The target is 6-carboxy-5,6,7,8-tetrahydropterin synthase from Acidobacteriota.

Target sequence: MTRRYQFAASHRLHSDQLSAEENRSLYGKCNNPYGHGHNYVVEVSVRGPVDEATGRTVDIVLLDELVRREVVQPFDHRNLNAEVDAFTKAVATSENLGFEICRRLKRNWKEVFPGEWPKLEKIRIGETARNIFEVGADEIE

Starting minibinder sequence: NEYELKKELMELAKEDEEAAEFAEILAMAVMAGFSDKEMEKIAKKFNLPKEKEYIEIFRKAKSLSKRQKRRFAIMVMADLMDLFEEKGYYYR

Predicted starting complex, target first:
Amino acid sequence: MTRRYQFAASHRLHSDQLSAEENRSLYGKCNNPYGHGHNYVVEVSVRGPVDEATGRTVDIVLLDELVRREVVQPFDHRNLNAEVDAFTKAVATSENLGFEICRRLKRNWKEVFPGEWPKLEKIRIGETARNIFEVGADEIE
Amino acid sequence: NEYELKKELMELAKEDEEAAEFAEILAMAVMAGFSDKEMEKIAKKFNLPKEKEYIEIFRKAKSLSKRQKRRFAIMVMADLMDLFEEKGYYYR
Repeated sequence: MTRRYQFAASHRLHSDQLSAEENRSLYGKCNNPYGHGHNYVVEVSVRGPVDEATGRTVDIVLLDELVRREVVQPFDHRNLNAEVDAFTKAVATSENLGFEICRRLKRNWKEVFPGEWPKLEKIRIGETARNIFEVGADEIE
Repeated sequence: NEYELKKELMELAKEDEEAAEFAEILAMAVMAGFSDKEMEKIAKKFNLPKEKEYIEIFRKAKSLSKRQKRRFAIMVMADLMDLFEEKGYYYR
């Protein structure tokens, strides 16, 4: 089963490992100090057996609360570089955002879903209709 | 509120690429705390048939709370990125 969530955030593509000129050359307008924004779409895919009593693989209320608490609320209407600790050193790319979302969900998964099932399968994040990144849960520790 | 103000700005920004570029500058200027005079100077460098409507949006956005200004600017920048990609105004 896959659930879709949305948040709006701004970010700056900037690496502290690069000079100012290297950053401007590599990231162009995306390196501007005020940042730029995206309407992010996050898809959370969950795997499990279909419950015979409910016909569902996951308790949607519990999943939605987990994702809103750990992903949507911390990122929505935020500047990722300035307001999200994960991006104080990591470049706030869609790839790194996808990895961070996956880590946040995995870290809290057993607290919400203590049984063998359901399991987090993957995260898909889109920053635009064309720019989409996908992370399998098995790709993150 | 900041949602209605963003909607008004985005309607203006759809006219052409120059309008979209100015809307982005407007959002940044709200966050940077530009004066009305500074914004008016920048607007004169653009060919904006509805310049006075942009300036009014700017003034209204400046009266928002700090949190509302941030939400306004983020929503404008996010919607402009989608518009740039849709129209072929390549940002990167």

All structures and binding outcomes here are computed predictions, and none has been checked by experiment.

## Trial 1: R71L

The starting design is the first reference, the running best against which a trial is judged. What happens when R71L replaces a charged side chain in binder helix 5 with a hydrophobic one?

Result: Computed binding goes down, and R71 stays. Neither design can be placed reliably on the target, so no contacts explain the drop.

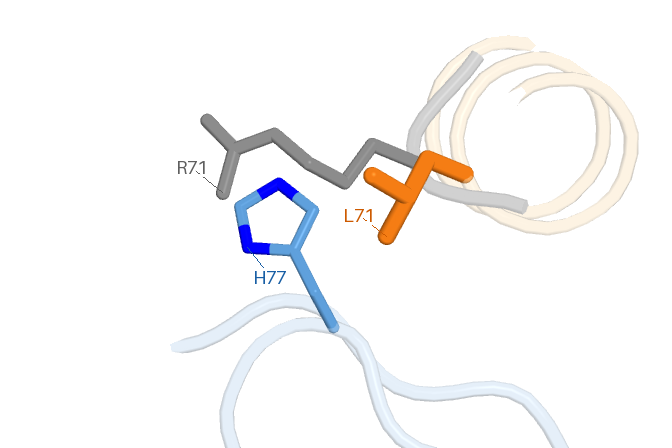
R71L is shown near target H77, with the old side chain in gray, the new one in orange and the target in blue. These views use one predicted model apiece and draw its polar contacts as dashes; the description keeps to bonds found in a majority of the models.

## Trial 2: Y91D

How does Y91D, a short acid in place of an aromatic ring in the binder's C-terminal loop, compare with the reference?

Result: The modelled interface deteriorates, and the substitution is dropped. The binder's position is uncertain both before and after, which leaves the cause open.

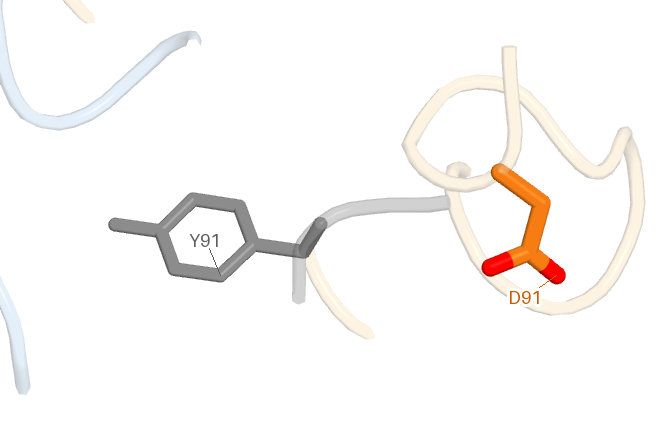
Y91D is shown with the old binder laid onto the new pose and no target residue near enough to draw.

## Trial 3: Y91R

What does a long, positively charged side chain do at the same position, in Y91R?

Result: Computed binding goes down, and the reference is unchanged. There is still no dependable binding mode to inspect. Since either charge fares worse than tyrosine, the position may prefer a neutral or aromatic residue.

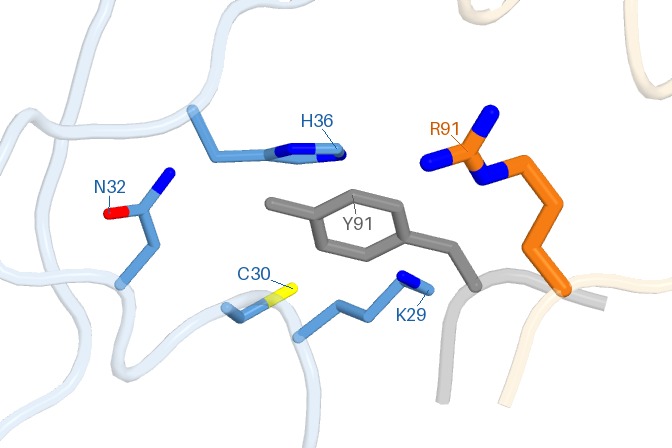
Y91R is shown with target K29, C30, N32 and H36.

## Trial 4: I74Y

I74Y exchanges a branched aliphatic side chain in binder helix 5 for a larger aromatic one. How does the design respond?

Result: The modelled interface deteriorates, so I74 remains. The added bulk could be responsible, but neither design docks convincingly enough to tell.

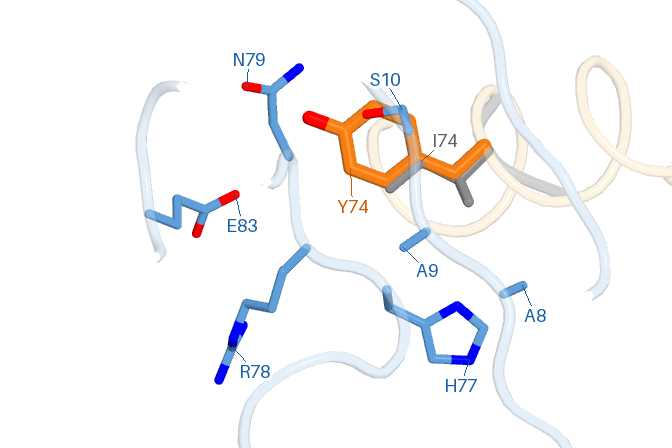
I74Y is shown with target A8, A9, S10, H77, R78, N79 and E83.

## Trial 5: E24N+R71A

What follows when E24N+R71A removes a negative charge from binder helix 2 and a positive charge from helix 5?

Result: Computed binding goes up, and this design becomes the reference. The binder now takes a well-defined position, with its A71 resting against target H77, while its N24 makes no consistent contact with the target.

Leucine at 71 did not help, so a small side chain may matter more than loss of charge, perhaps by letting the helix approach closely. The substitutions arrive together, however, and neither can take the credit alone.

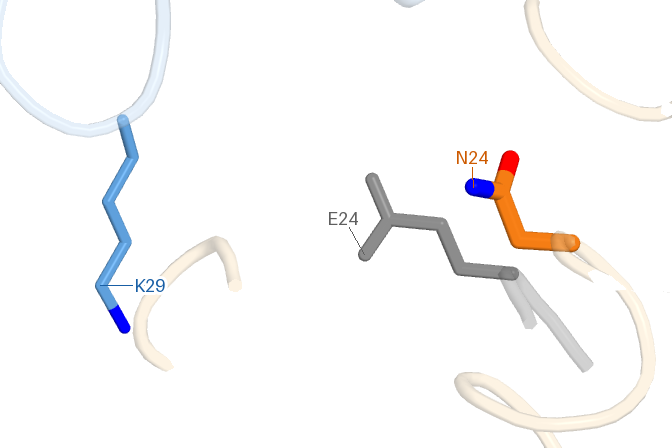
E24N is shown with target K29.

## Trial 6: R92I

R92I makes the binder's C-terminal residue hydrophobic. What is the effect on the new reference?

Result: Computed binding is about the same, and R92 is retained. The arginine only grazes target K29, and the isoleucine only grazes target N131. Binder Y90 also loses its packing against target K29, with no evident net cost. In this design the terminal side chain seems to contribute little.

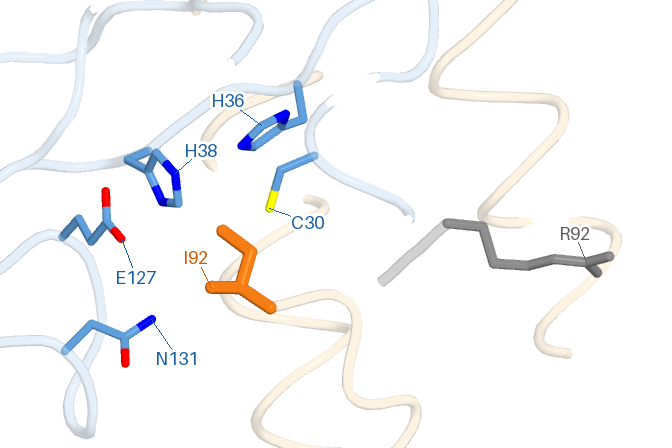
R92I is shown with target C30, H36, H38, E127 and N131, the old binder laid onto the new pose.

## Trial 7: M77F

How does the design fare when M77F puts a rigid ring in place of a flexible methionine in binder helix 5?

Result: The modelled interface deteriorates, and M77 stays. The methionine lightly brushes target S10 and G37, whereas the phenylalanine variant has no reliable placement. A plausible reading is that methionine can bend to fit beside these target strands and a ring cannot.

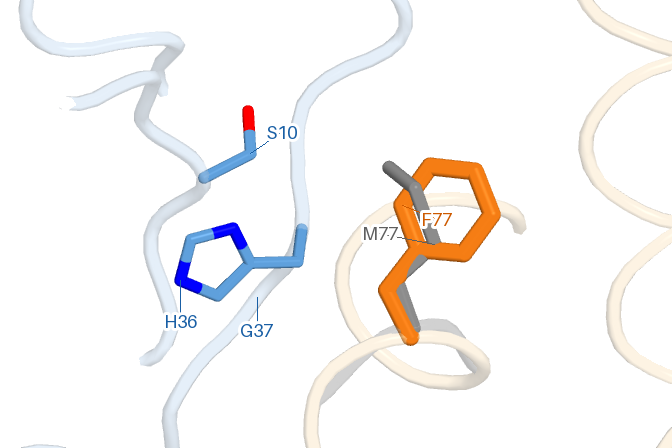
M77F is shown with target S10, H36 and G37.

## Trial 8: M81L

M81L keeps a helix 5 position on the binder hydrophobic but branches its side chain. What comes of it?

Result: Computed binding goes down, leaving the reference as it is. Binder M81 lies against target H36 and H38, while leucine keeps only H38. New packing between binder R70 and target E83 does not make up the difference, which suggests that contact with the H36 ring matters.

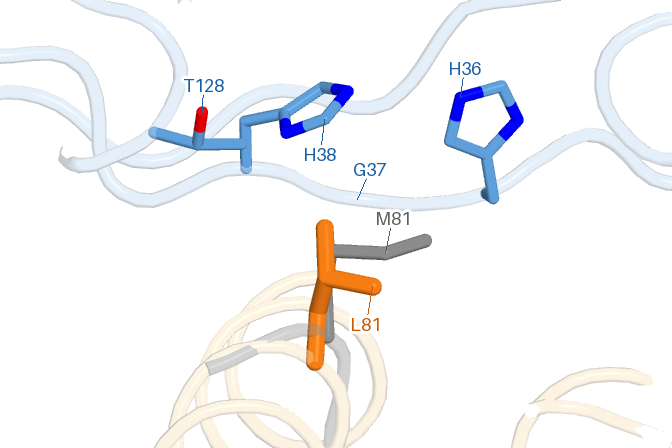
M81L is shown with target H36, G37, H38 and T128.

## Trial 9: E85P

What happens when E85P places a proline toward the end of binder helix 5?

Result: The modelled interface deteriorates, and E85 is kept. The glutamate sits against target T128, but with proline the binder's position becomes uncertain. Proline lacks the backbone NH used in helical hydrogen bonds, so it may distort the helix as well as remove that contact.

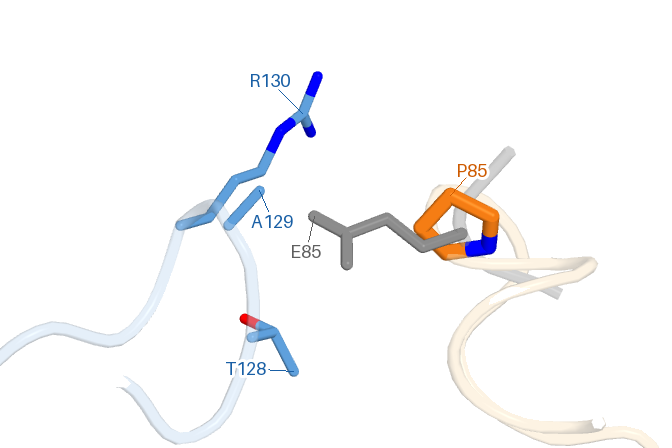
E85P is shown with target T128, A129 and R130.

## Trial 10: I74T

How does I74T, a smaller and more polar side chain in binder helix 5, compare with the reference?

Result: Computed binding holds roughly level, and I74 stays. Isoleucine nestles against target A8, A9, H77 and R78. Threonine loses R78, keeps the others and adds a hydrogen bond to the backbone of target H77. Both side chains branch at the beta carbon, so threonine probably fits similarly, with its hydrogen bond offsetting the lost packing.

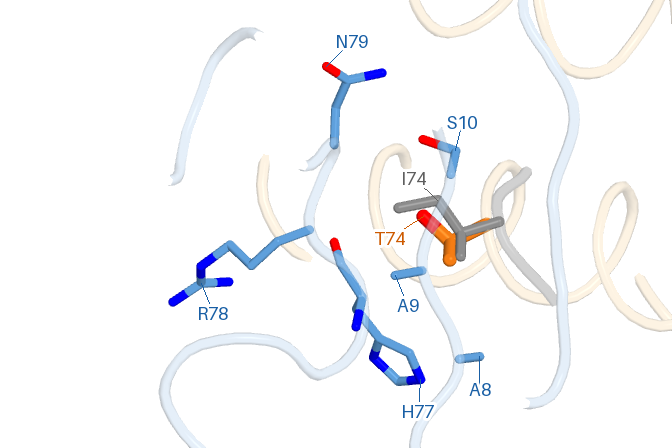
I74T is shown with target A8, A9, S10, H77, R78 and N79.

## Trial 11: D79S+Y91F

D79S+Y91F removes an acid from binder helix 5 and a hydroxyl from the C-terminal loop. What is their combined effect?

Result: Computed binding goes down, and neither substitution is carried forward. In the reference, binder D79 hydrogen-bonds to target N39. Binder Y91 leans on target K29 and H36 and hydrogen-bonds to target N32 and the backbone of G35.

The variant cannot be placed with confidence. Serine may be too short to reach target N39, and phenylalanine has no hydroxyl to bond with, but the trial cannot separate these possibilities.

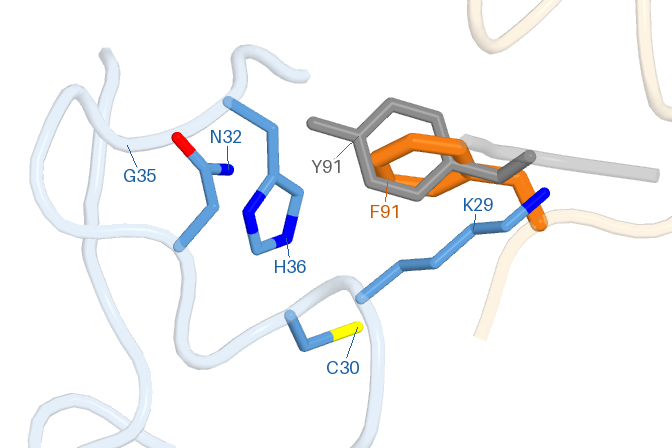
Y91F is shown with target K29, C30, N32, G35 and H36.

## Trial 12: A78V

What does A78V do by enlarging a small hydrophobic side chain in binder helix 5?

Result: The modelled interface deteriorates, so A78 remains. The alanine fits against target H38 and N39, and with valine no clear binding mode emerges. There may be room for little more than a methyl group against this strand, and valine is also less favorable in a helix.

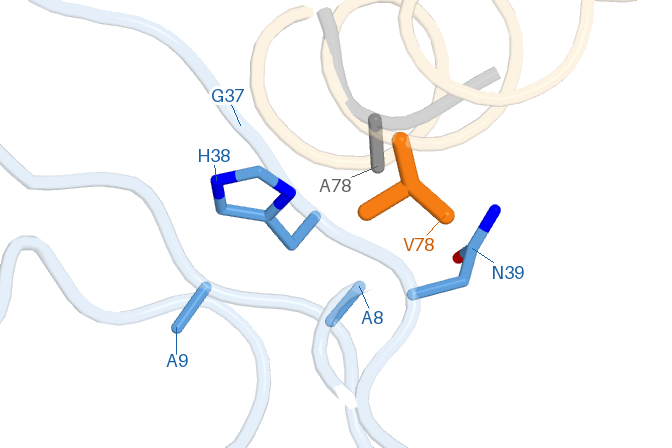
A78V is shown with target A8, A9, G37, H38 and N39, the variant laid onto the earlier design's pose.

## Trial 13: M28Y

M28Y puts an aromatic ring in place of a methionine in binder helix 2. How does the design respond?

Result: Computed binding goes up by a large margin, making this the new reference. Both methionine and tyrosine lie against Y34 in a target loop, and elsewhere binder Y91 gains contact with target C30. A broad, rigid ring probably complements target Y34 better than a flexible chain does, and it may also help seat the binder's C-terminal loop.

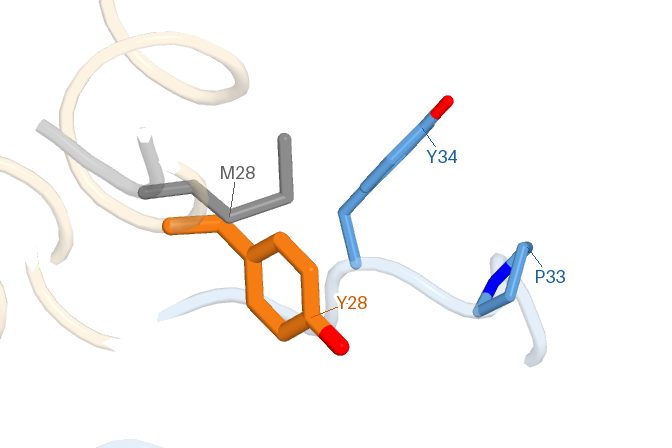
M28Y is shown with target P33 and Y34.

## Trial 14: Y28R

What happens when Y28R exchanges that binder tyrosine for arginine?

Result: The modelled interface deteriorates, and Y28 stays. Arginine still meets target Y34, but binder I25 loses contact with it, binder N24 loses a hydrogen bond to the target G35 backbone, and binder M77 leaves target H36.

Binder Y3, R70 and I74 gain packing against target H77, E83 and R78, respectively, without offsetting the loss. The pattern suggests that the binder shifts away from the target's Y34 loop when the ring is removed.

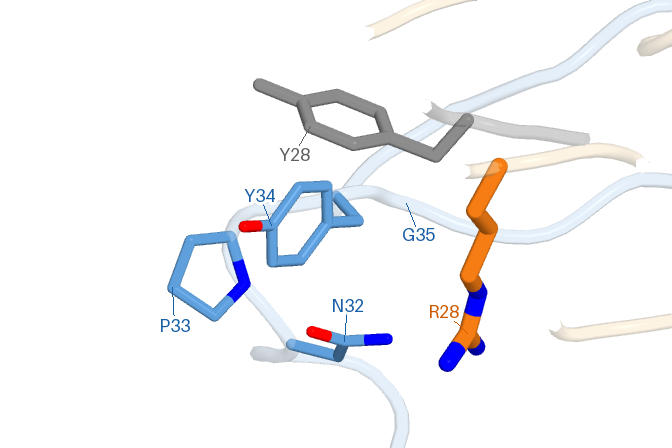
Y28R is shown with target N32, P33, Y34 and G35.

## Trial 15: M81V

How does M81V, a short beta-branched side chain in binder helix 5, compare with the reference?

Result: The modelled interface improves, and V81 joins the reference. Valine keeps contact with target H36 and gives up H38. Binder M77 now packs against target S10 and forms a backbone-to-backbone hydrogen bond with target G37. Binder A78 also reaches G37, while binder M75 loses contact with target H77.

The shorter side chain seems to let the helix settle closer to the target strand. This fits the poorer showing of leucine, which is longer than valine and kept H38 instead of H36, although it was tried on an earlier reference.

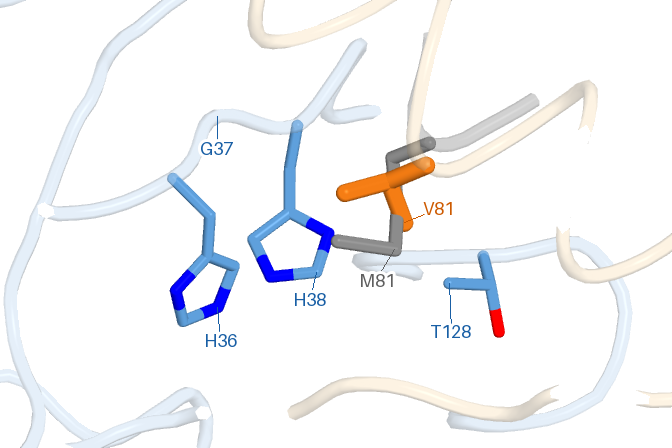
M81V is shown with target H36, G37, H38 and T128.

## Trial 16: N24A

N24A trims an amide side chain in binder helix 2 to a methyl group. What is the effect?

Result: Computed binding goes down, and N24 is retained. The asparagine hydrogen-bonds to the backbone of target G35, whereas alanine makes no lasting target contact. The salt bridge from binder E17 to target K29 also disappears, as does packing of binder I25 against target Y34 and of binder I74 against target S10.

In exchange, binder I74 reaches target R78 and the backbone of binder Y90 bonds to target K29, which is not enough. The amide probably helps hold helix 2 against the target loop.

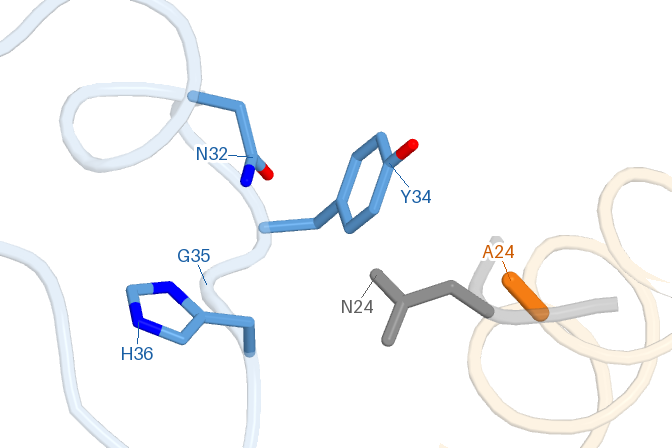
N24A is shown with target N32, Y34, G35 and H36.

## What the target wants from a binder

The best design overall is that of trial 15, carrying E24N+M28Y+R71A+M81V. Its computed binding is far above that of the start, and its interface is predicted with confidence.

Final sequence: NEYELKKELMELAKEDEEAAEFANILAYAVMAGFSDKEMEKIAKKFNLPKEKEYIEIFRKAKSLSKRQKRAFAIMVMADLVDLFEEKGYYYR

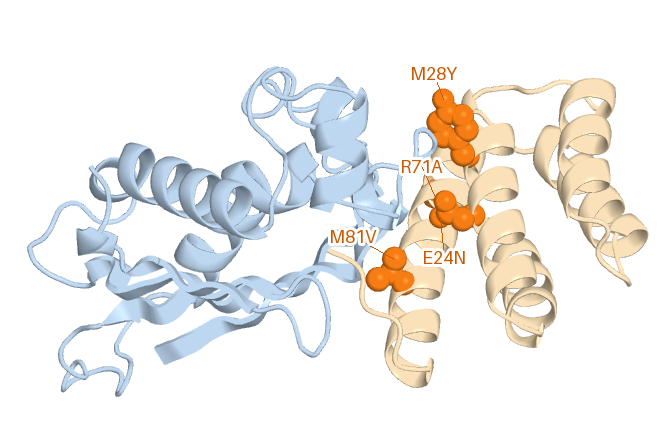
The whole final complex is shown with the target in pale blue, the binder in pale orange and the side chains that differ from the start as orange spheres.

The predictions favor a binder whose helix 2 holds the target loop around Y34 and G35. That calls for an aromatic ring at binder position 28, the source of the largest gain, and a hydrogen-bonding amide at 24. Binder I25 adds packing, and binder E17 pairs with target K29, though neither was varied.

Along binder helix 5, the predictions favor a close fit against target A8 to S10, H36 to N39, and H77. The preferred binder residues are isoleucine or threonine at 74, flexible methionine at 77, alanine at 78 and compact valine at 81. Alanine also fits at 71, although it was tried only alongside E24N. Polar contacts border this patch: binder D79 and D82 hydrogen-bond to target N39, and binder E85 to target T128 and the A129 backbone.

In the binder's C-terminal loop, tyrosine is favored at 91, where it lies against target K29, C30 and H36. Binder R92 forms salt bridges with target E95 and E127 in the final model, but its importance is uncertain, since isoleucine served about as well in an earlier reference.

The changes to avoid, on these predictions, are extra bulk at binder positions 74, 77 and 78, leucine at 71 or 81, proline at 85, arginine at 28, a charge at 91, and the loss of hydrogen-bonding groups in N24A or D79S+Y91F.